# Reading a minibinder's interface with Rpo8

The starting design is an 89-residue helical minibinder that lies across the β-strands and neighbouring loops of its target, the DNA-directed RNA polymerase subunit Rpo8 from Thermoproteota. All structures and binding outcomes here are computed, not measured.

Target sequence: MSIKLRCKVVDVTRSYIPNIYILDLDCDRAYIKMDMHRLVMIVDKGDSTEINICKSLPVYEEGKDFLARGYVITKRELADGKHKYKVLISLWGFLIVLETNDPSIYSELNYMDEIYFHMKRI

Starting design: MSELERQAKELIKFSEKKVKEYKEKAKKTKDPIKKRLFNLAAKQIQSLIDELKSKKFTDDEYEAIIMKHFKGLGMITSKFIEDYKIFVQ

Predicted complex (target, then binder):
Amino acid sequence: MSIKLRCKVVDVTRSYIPNIYILDLDCDRAYIKMDMHRLVMIVDKGDSTEINICKSLPVYEEGKDFLARGYVITKRELADGKHKYKVLISLWGFLIVLETNDPSIYSELNYMDEIYFHMKRI
Amino acid sequence: MSELERQAKELIKFSEKKVKEYKEKAKKTKDPIKKRLFNLAAKQIQSLIDELKSKKFTDDEYEAIIMKHFKGLGMITSKFIEDYKIFVQ
Repeated sequence: MSIKLRCKVVDVTRSYIPNIYILDLDCDRAYIKMDMHRLVMIVDKGDSTEINICKSLPVYEEGKDFLARGYVITKRELADGKHKYKVLISLWGFLIVLETNDPSIYSELNYMDEIYFHMKRI
Repeated sequence: MSELERQAKELIKFSEKKVKEYKEKAKKTKDPIKKRLFNLAAKQIQSLIDELKSKKFTDDEYEAIIMKHFKGLGMITSKFIEDYKIFVQ
């Protein structure tokens, strides 16, 4: 399984947790709100990035790309709003909130799946 | 059983395994800072287990419980990054 998303960073705000920022990403097939630690952050507001969520270790550039393992910890269908599906992924406690109308993204992210989350600049 | 209840039961089972895993990592490490951080992670995950077992919840309450406890775990992971520059584990 490999889900590739082309995203634009539309906002970067500070979390209440020191050294943690919150990225808002407008992607071609999803909207992502995610925690990002200052020391591993590779993008800023206005940048474009490609995200790959996959089960196998992807090709990545060490020292340039963001790569982390995580788990799909919540899946739910939303009753109303802009998006039909919501998926929460934990990267060792850093939260990724993914909302989408694409049923294939929702069905491919199985509950309690271990995944890789890869992010690179484009 | 509702989908919410199924997810909660599976998360409890997964989390019980993670608590054991973190406690074993704490025993194996000779680094007192890592030992402390692994034990704190185990305690944070145990608190999630305890809250999920203690009551019934709506979908929104379940999500809030998840977000609260994983935010706590995120603080511990932040310290691992700062002290050891661990990005993938």

The binder's helix 3 supplies most contacts, running from the target's basic Arg76 and Lys86, over a largely nonpolar stretch around Leu95 and Phe94, to His37. Helix 1 lies against the target's Tyr71, Tyr111 and Met112, and the binder's tail reaches the target's Ala68 and Trp92.

Each mutant is made from, and compared with, the best design so far, called the template. Swaps always refer to the binder.

## Along helix 3

Problem: What do D60E and F70P, both in helix 3, do together?

Solution: Predicted affinity falls sharply, and the mutant cannot be placed reliably on the target. In the template, Asp60 forms a salt bridge with the target's Arg76, while Phe70 rests on the target's Ile73, Ser90 and Leu95. Proline removes that ring and tends to break helices, making it a plausible cause, though the swaps are not separated.

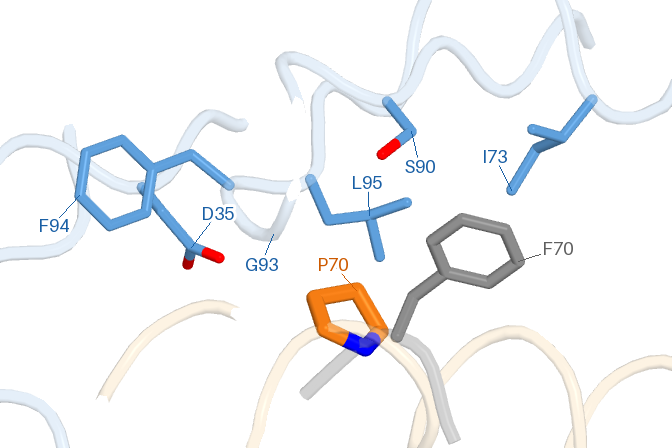
The F70P site near the target's Ile73, Ser90 and Leu95, with the old side chain gray, the new one orange and target residues blue. These views use one predicted model apiece and draw its polar contacts as dashes; a bond that most other predictions lack is treated as absent in the text.

Problem: How does D60M fare alongside the tail swap F87S?

Solution: Predicted binding is much weaker. Uncharged Met60 cannot keep the salt bridge to the target's Arg76. Ser87, like the phenylalanine it replaces, only grazes the target, yet the binder's Thr77, Ser78 and Ile81 lose contacts with the target's Phe94, His37 and Leu39, respectively. Either swap could be responsible.

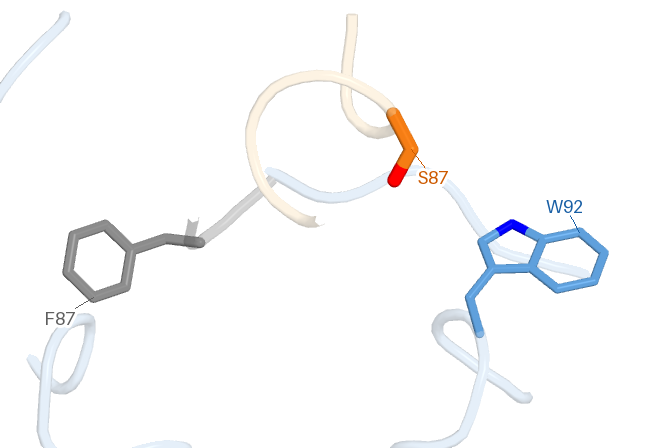
F87S near the target's Trp92, with the old binder superimposed on the new pose.

Problem: What happens with D60E alone?

Solution: Predicted affinity is lower. Glutamate keeps the charge but is one carbon longer, and the salt bridge to the target's Arg76 disappears. Reach therefore seems to matter as well as charge. The drop is smaller than with F70P included, suggesting that proline adds harm of its own.

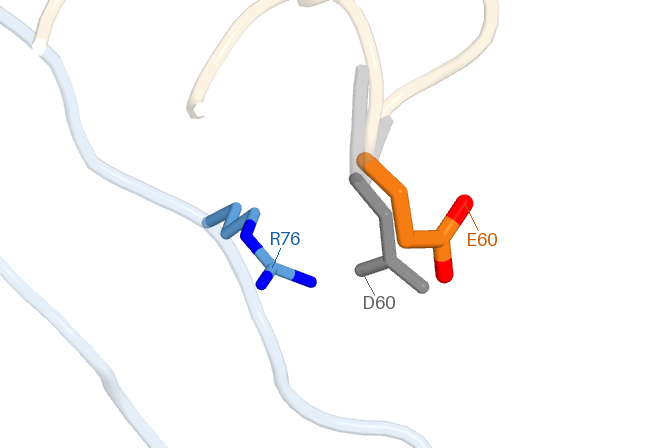
D60E beside the target's Arg76.

Problem: What follows from G74F and E82N, further along helix 3?

Solution: This mutant is expected to be a far weaker binder. Gly74 only brushes the target's Gly93 and Phe94, whereas Phe74 presses against both, plus the target's Ile20 and Asp35. Asn82 loses the hydrogen bonds that Glu82 makes to the target's Asn19 and His37. Crowding by the ring, the missing bonds or both could outweigh the added packing.

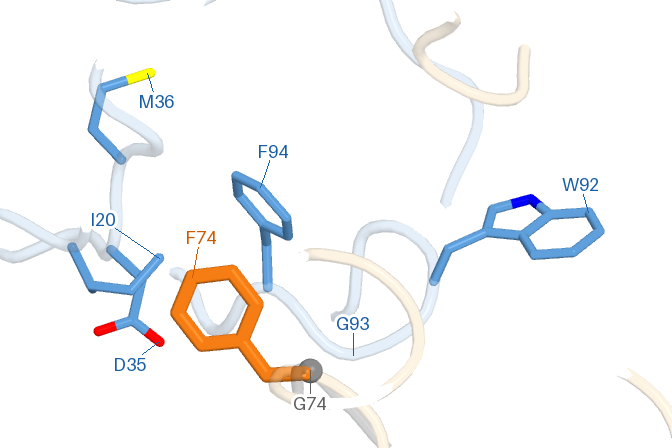
G74F among the target's Ile20, Asp35, Gly93 and Phe94.

## Around the target's Trp92 and Gly93

Problem: What is the effect of L11M in helix 1 with L73I in helix 3?

Solution: Predicted affinity is about the same. Met11 keeps leucine's contact with the target's Met112 and also reaches the target's Ile73. The binder's new Ile73 stays against the target's Gly93 but lets go of Trp92. Both swaps preserve nonpolar character, which may be why the template is matched but not displaced.

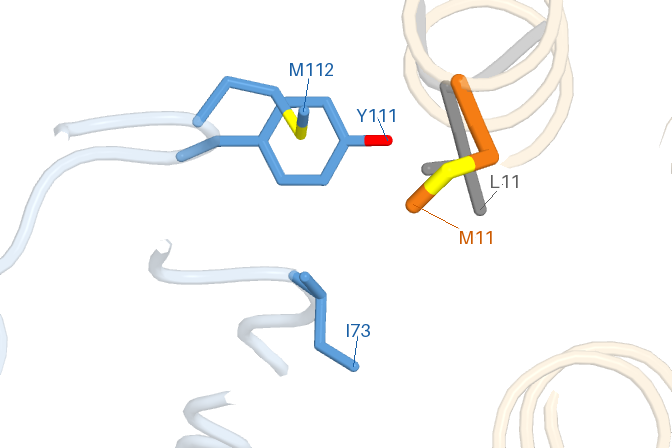
L11M near the target's Ile73, Tyr111 and Met112.

Problem: Suppose L73I is paired with V88F in the tail?

Solution: The pair is predicted to be tolerated, with no real gain. The binder's Ile73 again keeps only the target's Gly93. Val88 touches the target's Leu67 and Ala68, while the larger Phe88 spreads over its Phe66, Ala68, Leu91, Trp92 and Phe94 and adds a backbone hydrogen bond to Trp92. A broader footprint need not improve a design.

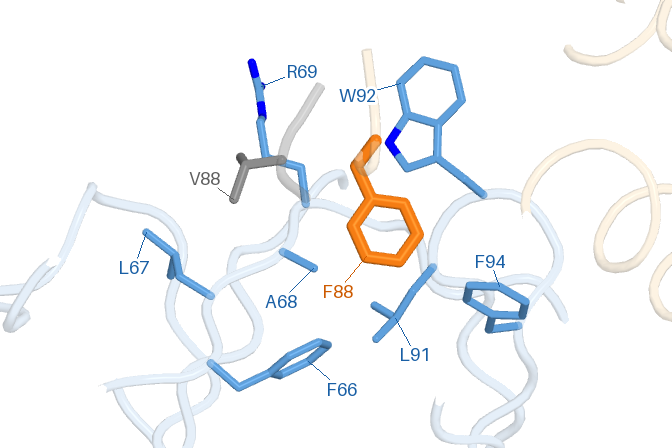
V88F among the target's Phe66, Ala68, Leu91, Trp92 and Phe94.

Problem: How does the template respond to L73K?

Solution: Predicted binding is weaker. Lysine gives up leucine's packing on the target's Trp92 and Gly93, and the binder shifts. Its Phe70 leaves the target's Leu95, and its Lys71 and Met75 leave the target's Ile17, although new contacts form elsewhere. Isoleucine also loses Trp92 without apparent cost, so the likelier trouble is a charged group at a nonpolar site.

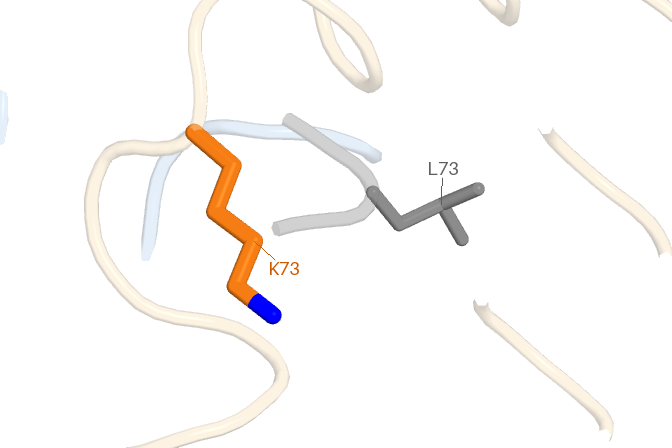
L73K with the old binder superimposed on the new pose and no target residue near enough to draw.

Problem: What does L73I do in company with S78A, also in helix 3?

Solution: Predicted affinity rises, and this mutant becomes the template, carrying both swaps forward. The binder's Ile73 still sits on the target's Gly93. Ala78 trades serine's hydrogen bond to the target's His37 for packing on its Phe94. Alanine favors helices and suits an aromatic neighbour. Since earlier pairs containing L73I are neutral, S78A is the likelier contributor, but it is never tested alone.

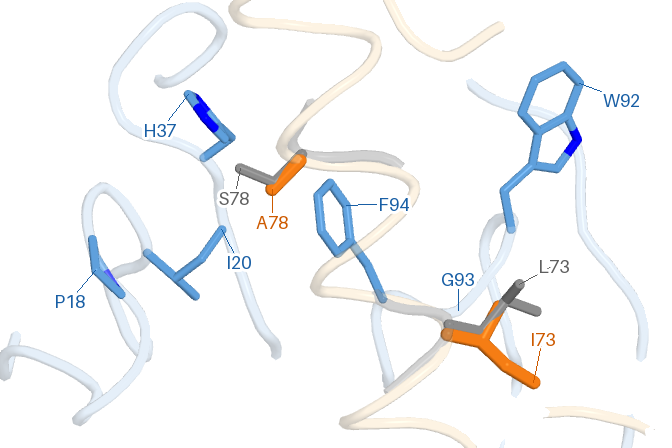
S78A and L73I near the target's Ile20, His37, Trp92, Gly93 and Phe94.

## The middle of helix 3

Problem: What comes of M67K together with G72V?

Solution: The combination is predicted to be damaging. Met67 lies on the target's Leu95. Lys67 still packs there, and on the target's Leu88, but brings its positive charge close to the target's Lys86, so repulsion is a reasonable explanation. Neither Gly72 nor Val72 makes a lasting target contact, though valine could affect the helix itself.

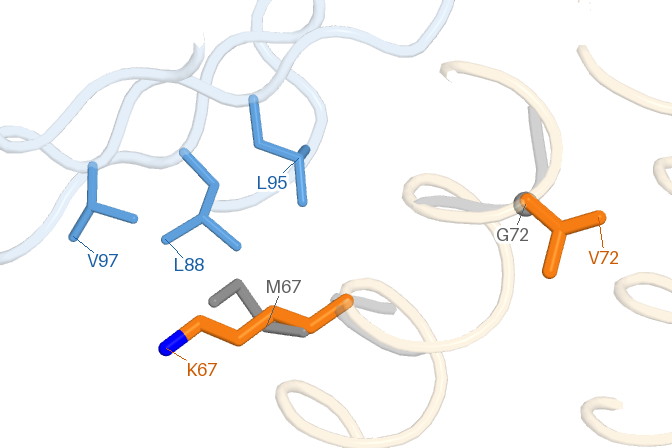
M67K and G72V, with the target's Leu88, Leu95 and Val97.

Problem: How does M75A, which shortens a helix 3 side chain, turn out?

Solution: The swap is predicted to be advantageous, and it joins L73I and S78A in the template. Both Met75 and Ala75 touch the target's Ile17, so the contacts do not explain the gain. Perhaps alanine supplies enough nonpolar surface while steadying the helix and leaving no flexible chain to immobilize.

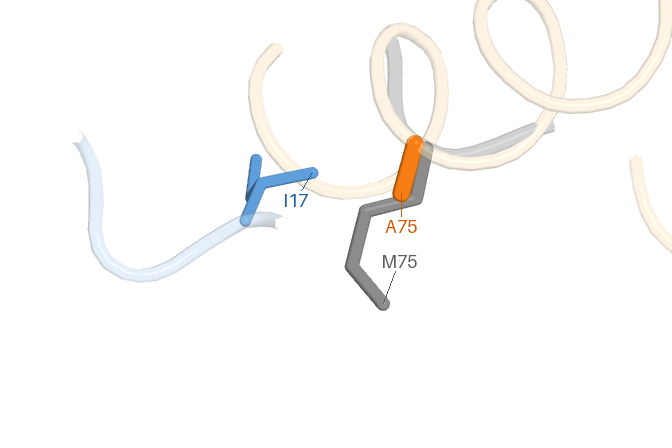
M75A beside the target's Ile17.

## The tail and the edges of the interface

Problem: What does Q89N do at the binder's C-terminus?

Solution: Predicted affinity hardly moves, and the template stands. In this template Gln89 only skims the target's Ala68 and Arg69, and the shorter Asn89 has no persistent contact. There appears to be little to lose here.

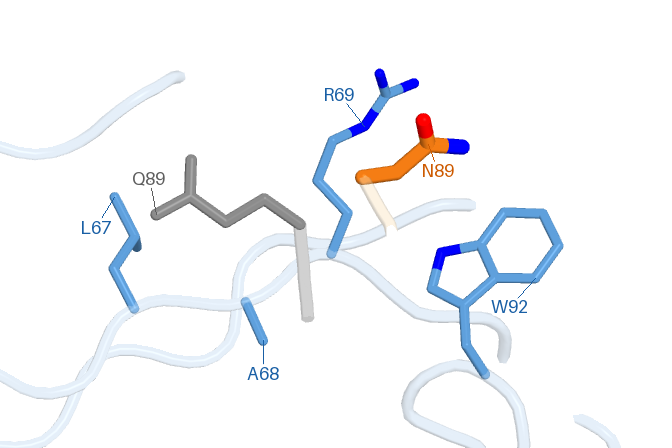
Q89N near the target's Ala68, Arg69 and Trp92.

Problem: And if Q89N is combined with T77N in helix 3?

Solution: Predicted affinity falls. Thr77 hydrogen-bonds to the backbone of the target's Trp92 and packs on its Phe94, while Asn77 merely brushes that region. Asn89 now touches the target's Trp92, but the binder's Met67 loses the target's Leu88 and Val97. As Q89N alone is neutral, the cost probably comes from T77N or from this particular pairing.

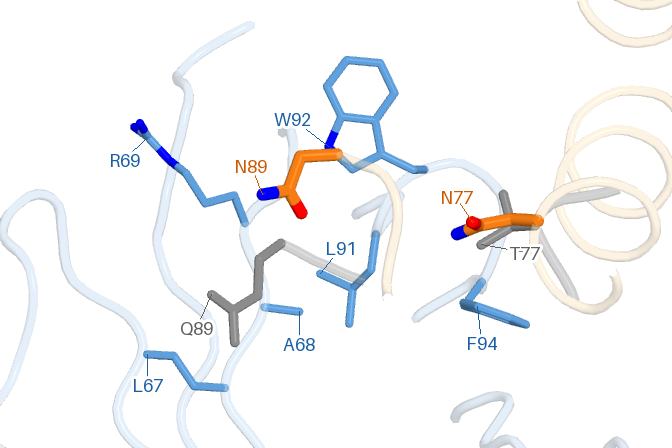
T77N and Q89N around the target's Ala68, Arg69, Trp92 and Phe94.

Problem: How do L11M in helix 1 and E82D in helix 3 fare together?

Solution: The mutant is expected to be a weaker binder. Leu11 is now only lightly engaged, and Met11 packs on the target's Ile73 and Met112. Asp82, however, loses glutamate's hydrogen bonds and packing with the target's Asn19 and His37. It has the same charge but is probably too short to reach.

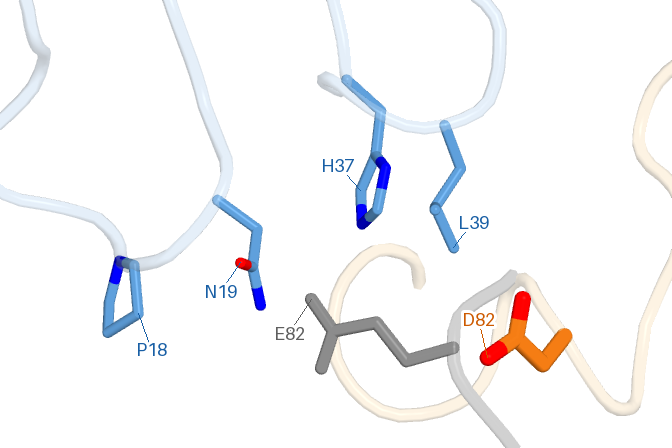
E82D near the target's Asn19 and His37.

Problem: What does L11M do by itself?

Solution: Predicted binding is essentially unchanged, so Leu11 stays. Met11 reaches the target's Ile73, while the binder's Leu4, Gln7 and Met67 each lose a contact. The same losses occur in the previous mutant, which points to E82D as the source of that decline.

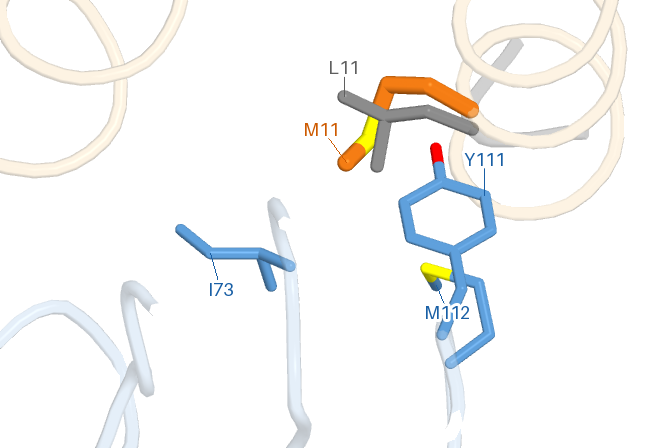
L11M with the target's Ile73, Tyr111 and Met112.

## Aromatic contacts and the periphery

Problem: What results from F70H in helix 3?

Solution: Predicted affinity is lower. His70 gains a hydrogen bond to the target's Ser90 and packs on its Gly93 and Leu95, but loses phenylalanine's contact with the target's Ile73. The new bond apparently does not repay putting a smaller, more polar ring on a mostly nonpolar surface.

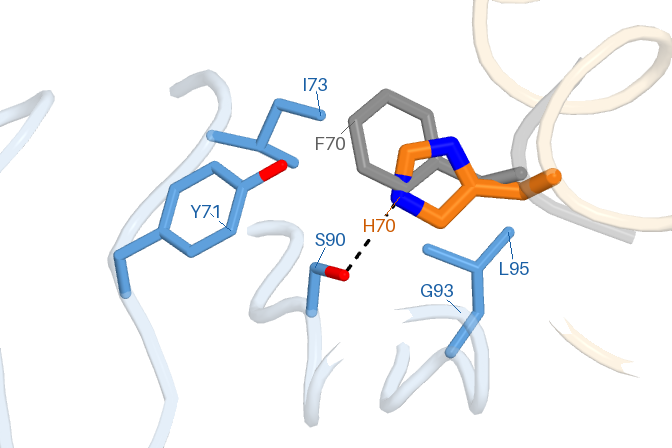
F70H among the target's Ile73, Ser90, Gly93 and Leu95.

Problem: What about F70Y at the same position?

Solution: Here too, predicted binding is weaker. Tyr70 keeps phenylalanine's contacts with the target's Ile73, Ser90 and Leu95, so these offer no explanation, though the binder's Met67 does lose the target's Val97. The hydroxyl may be costly to bury, consistent with histidine's result.

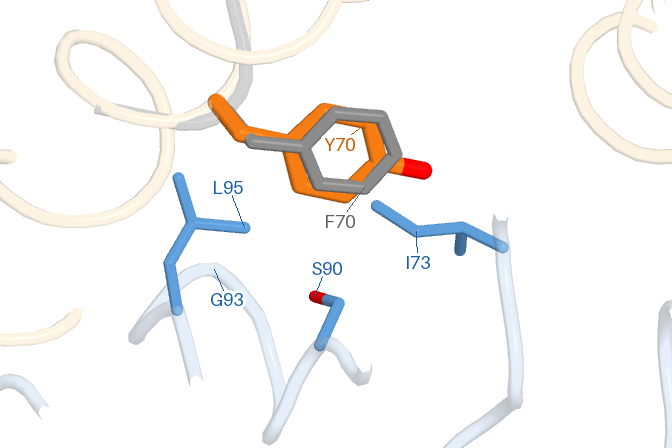
F70Y against the target's Ile73, Ser90 and Leu95.

Problem: What changes with Y22W in helix 1 and V88I in the tail?

Solution: Predicted affinity stays level, and neither swap is kept. Trp22 packs on the target's Trp92, which Tyr22 only grazes. Ile88 retains valine's contact with that same tryptophan and adds the target's Ala68 and Phe94. As with V88F, extra packing here brings no evident reward.

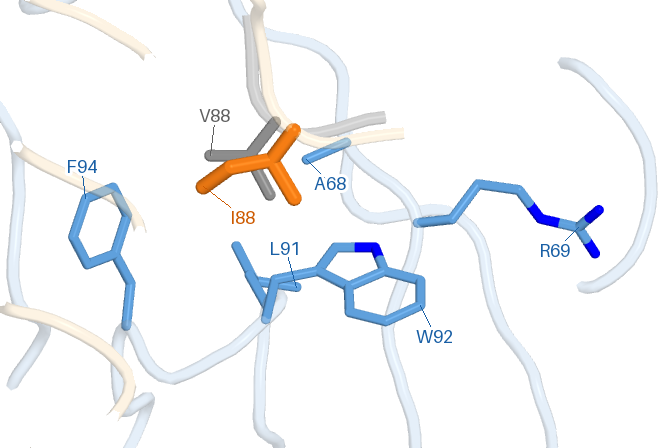
V88I near the target's Ala68, Trp92 and Phe94.

Problem: How does E10I in helix 1 affect the design?

Solution: It is predicted to be tolerated, without improving on the template. Glu10 and Ile10 both lean on the target's Tyr111, suggesting that this contact uses the side chain's carbon atoms and does not need its charge.

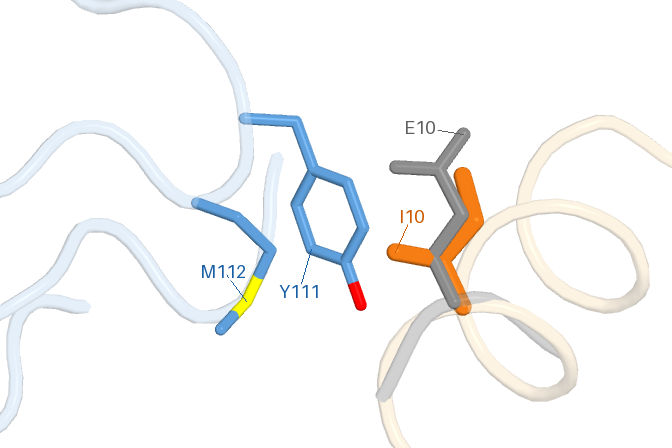
E10I beside the target's Tyr111 and Met112.

Problem: What happens when T77N accompanies F57Y, in the loop before helix 3?

Solution: Predicted affinity is comparable to the template's, and neither swap is adopted. Position 57 has no regular target contact with either ring. Asn77 again lacks threonine's hydrogen bond, but this time packs on the target's Trp92 and Phe94. The bond thus seems dispensable, and the differing packing may explain why the two T77N mutants fare differently.

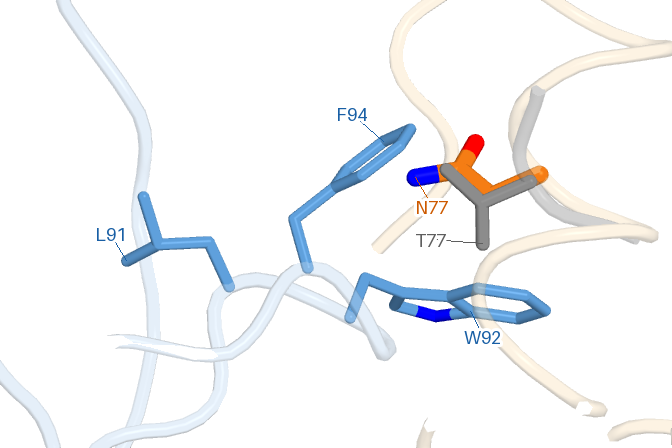
T77N near the target's Leu91, Trp92 and Phe94.

## The resulting complex

The best design overall carries L73I, M75A and S78A. Its predicted affinity is higher than the starting design's, and its interface is modelled with confidence.

Final design: MSELERQAKELIKFSEKKVKEYKEKAKKTKDPIKKRLFNLAAKQIQSLIDELKSKKFTDDEYEAIIMKHFKGIGAITAKFIEDYKIFVQ

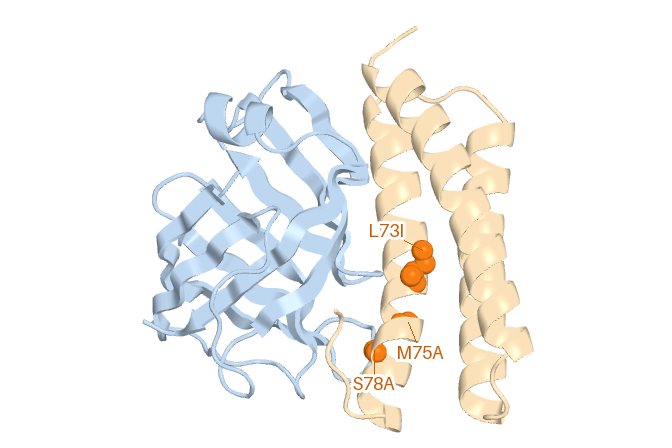
The whole final complex, with the target pale blue, the binder pale orange and side chains that differ from the start as orange spheres.

## What Rpo8 wants from a binder

The predictions favor a nonpolar centre on helix 3. Phe70, on the target's Ile73, Ser90 and Leu95, does better than histidine or tyrosine. Met67 covers the target's Leu88, Leu95 and Val97, and binder position 73 takes leucine or isoleucine against the target's Gly93. Small side chains suit the next stretch: Ala75 on the target's Ile17 and, less certainly, Ala78 on its Ile20 and Phe94.

On either side, the predictions favor acids of the right length: Asp60 for the target's Arg76, and Glu82 for its Asn19 and His37. The binder's Gln7, Phe14, Glu63, Lys71 and Ile81 also contribute contacts but are never varied. Positions 10, 11, 22, 88 and 89 accept the swaps tried without predicted gain, while Thr77 is the safer choice given asparagine's mixed results.

The predictions argue against lysine at binder position 73, polar rings at 70 and altering either of those two acids. On evidence from paired swaps only, they also discourage proline at 70, a bulky ring at 74 and a positive charge at 67, next to the target's Lys86.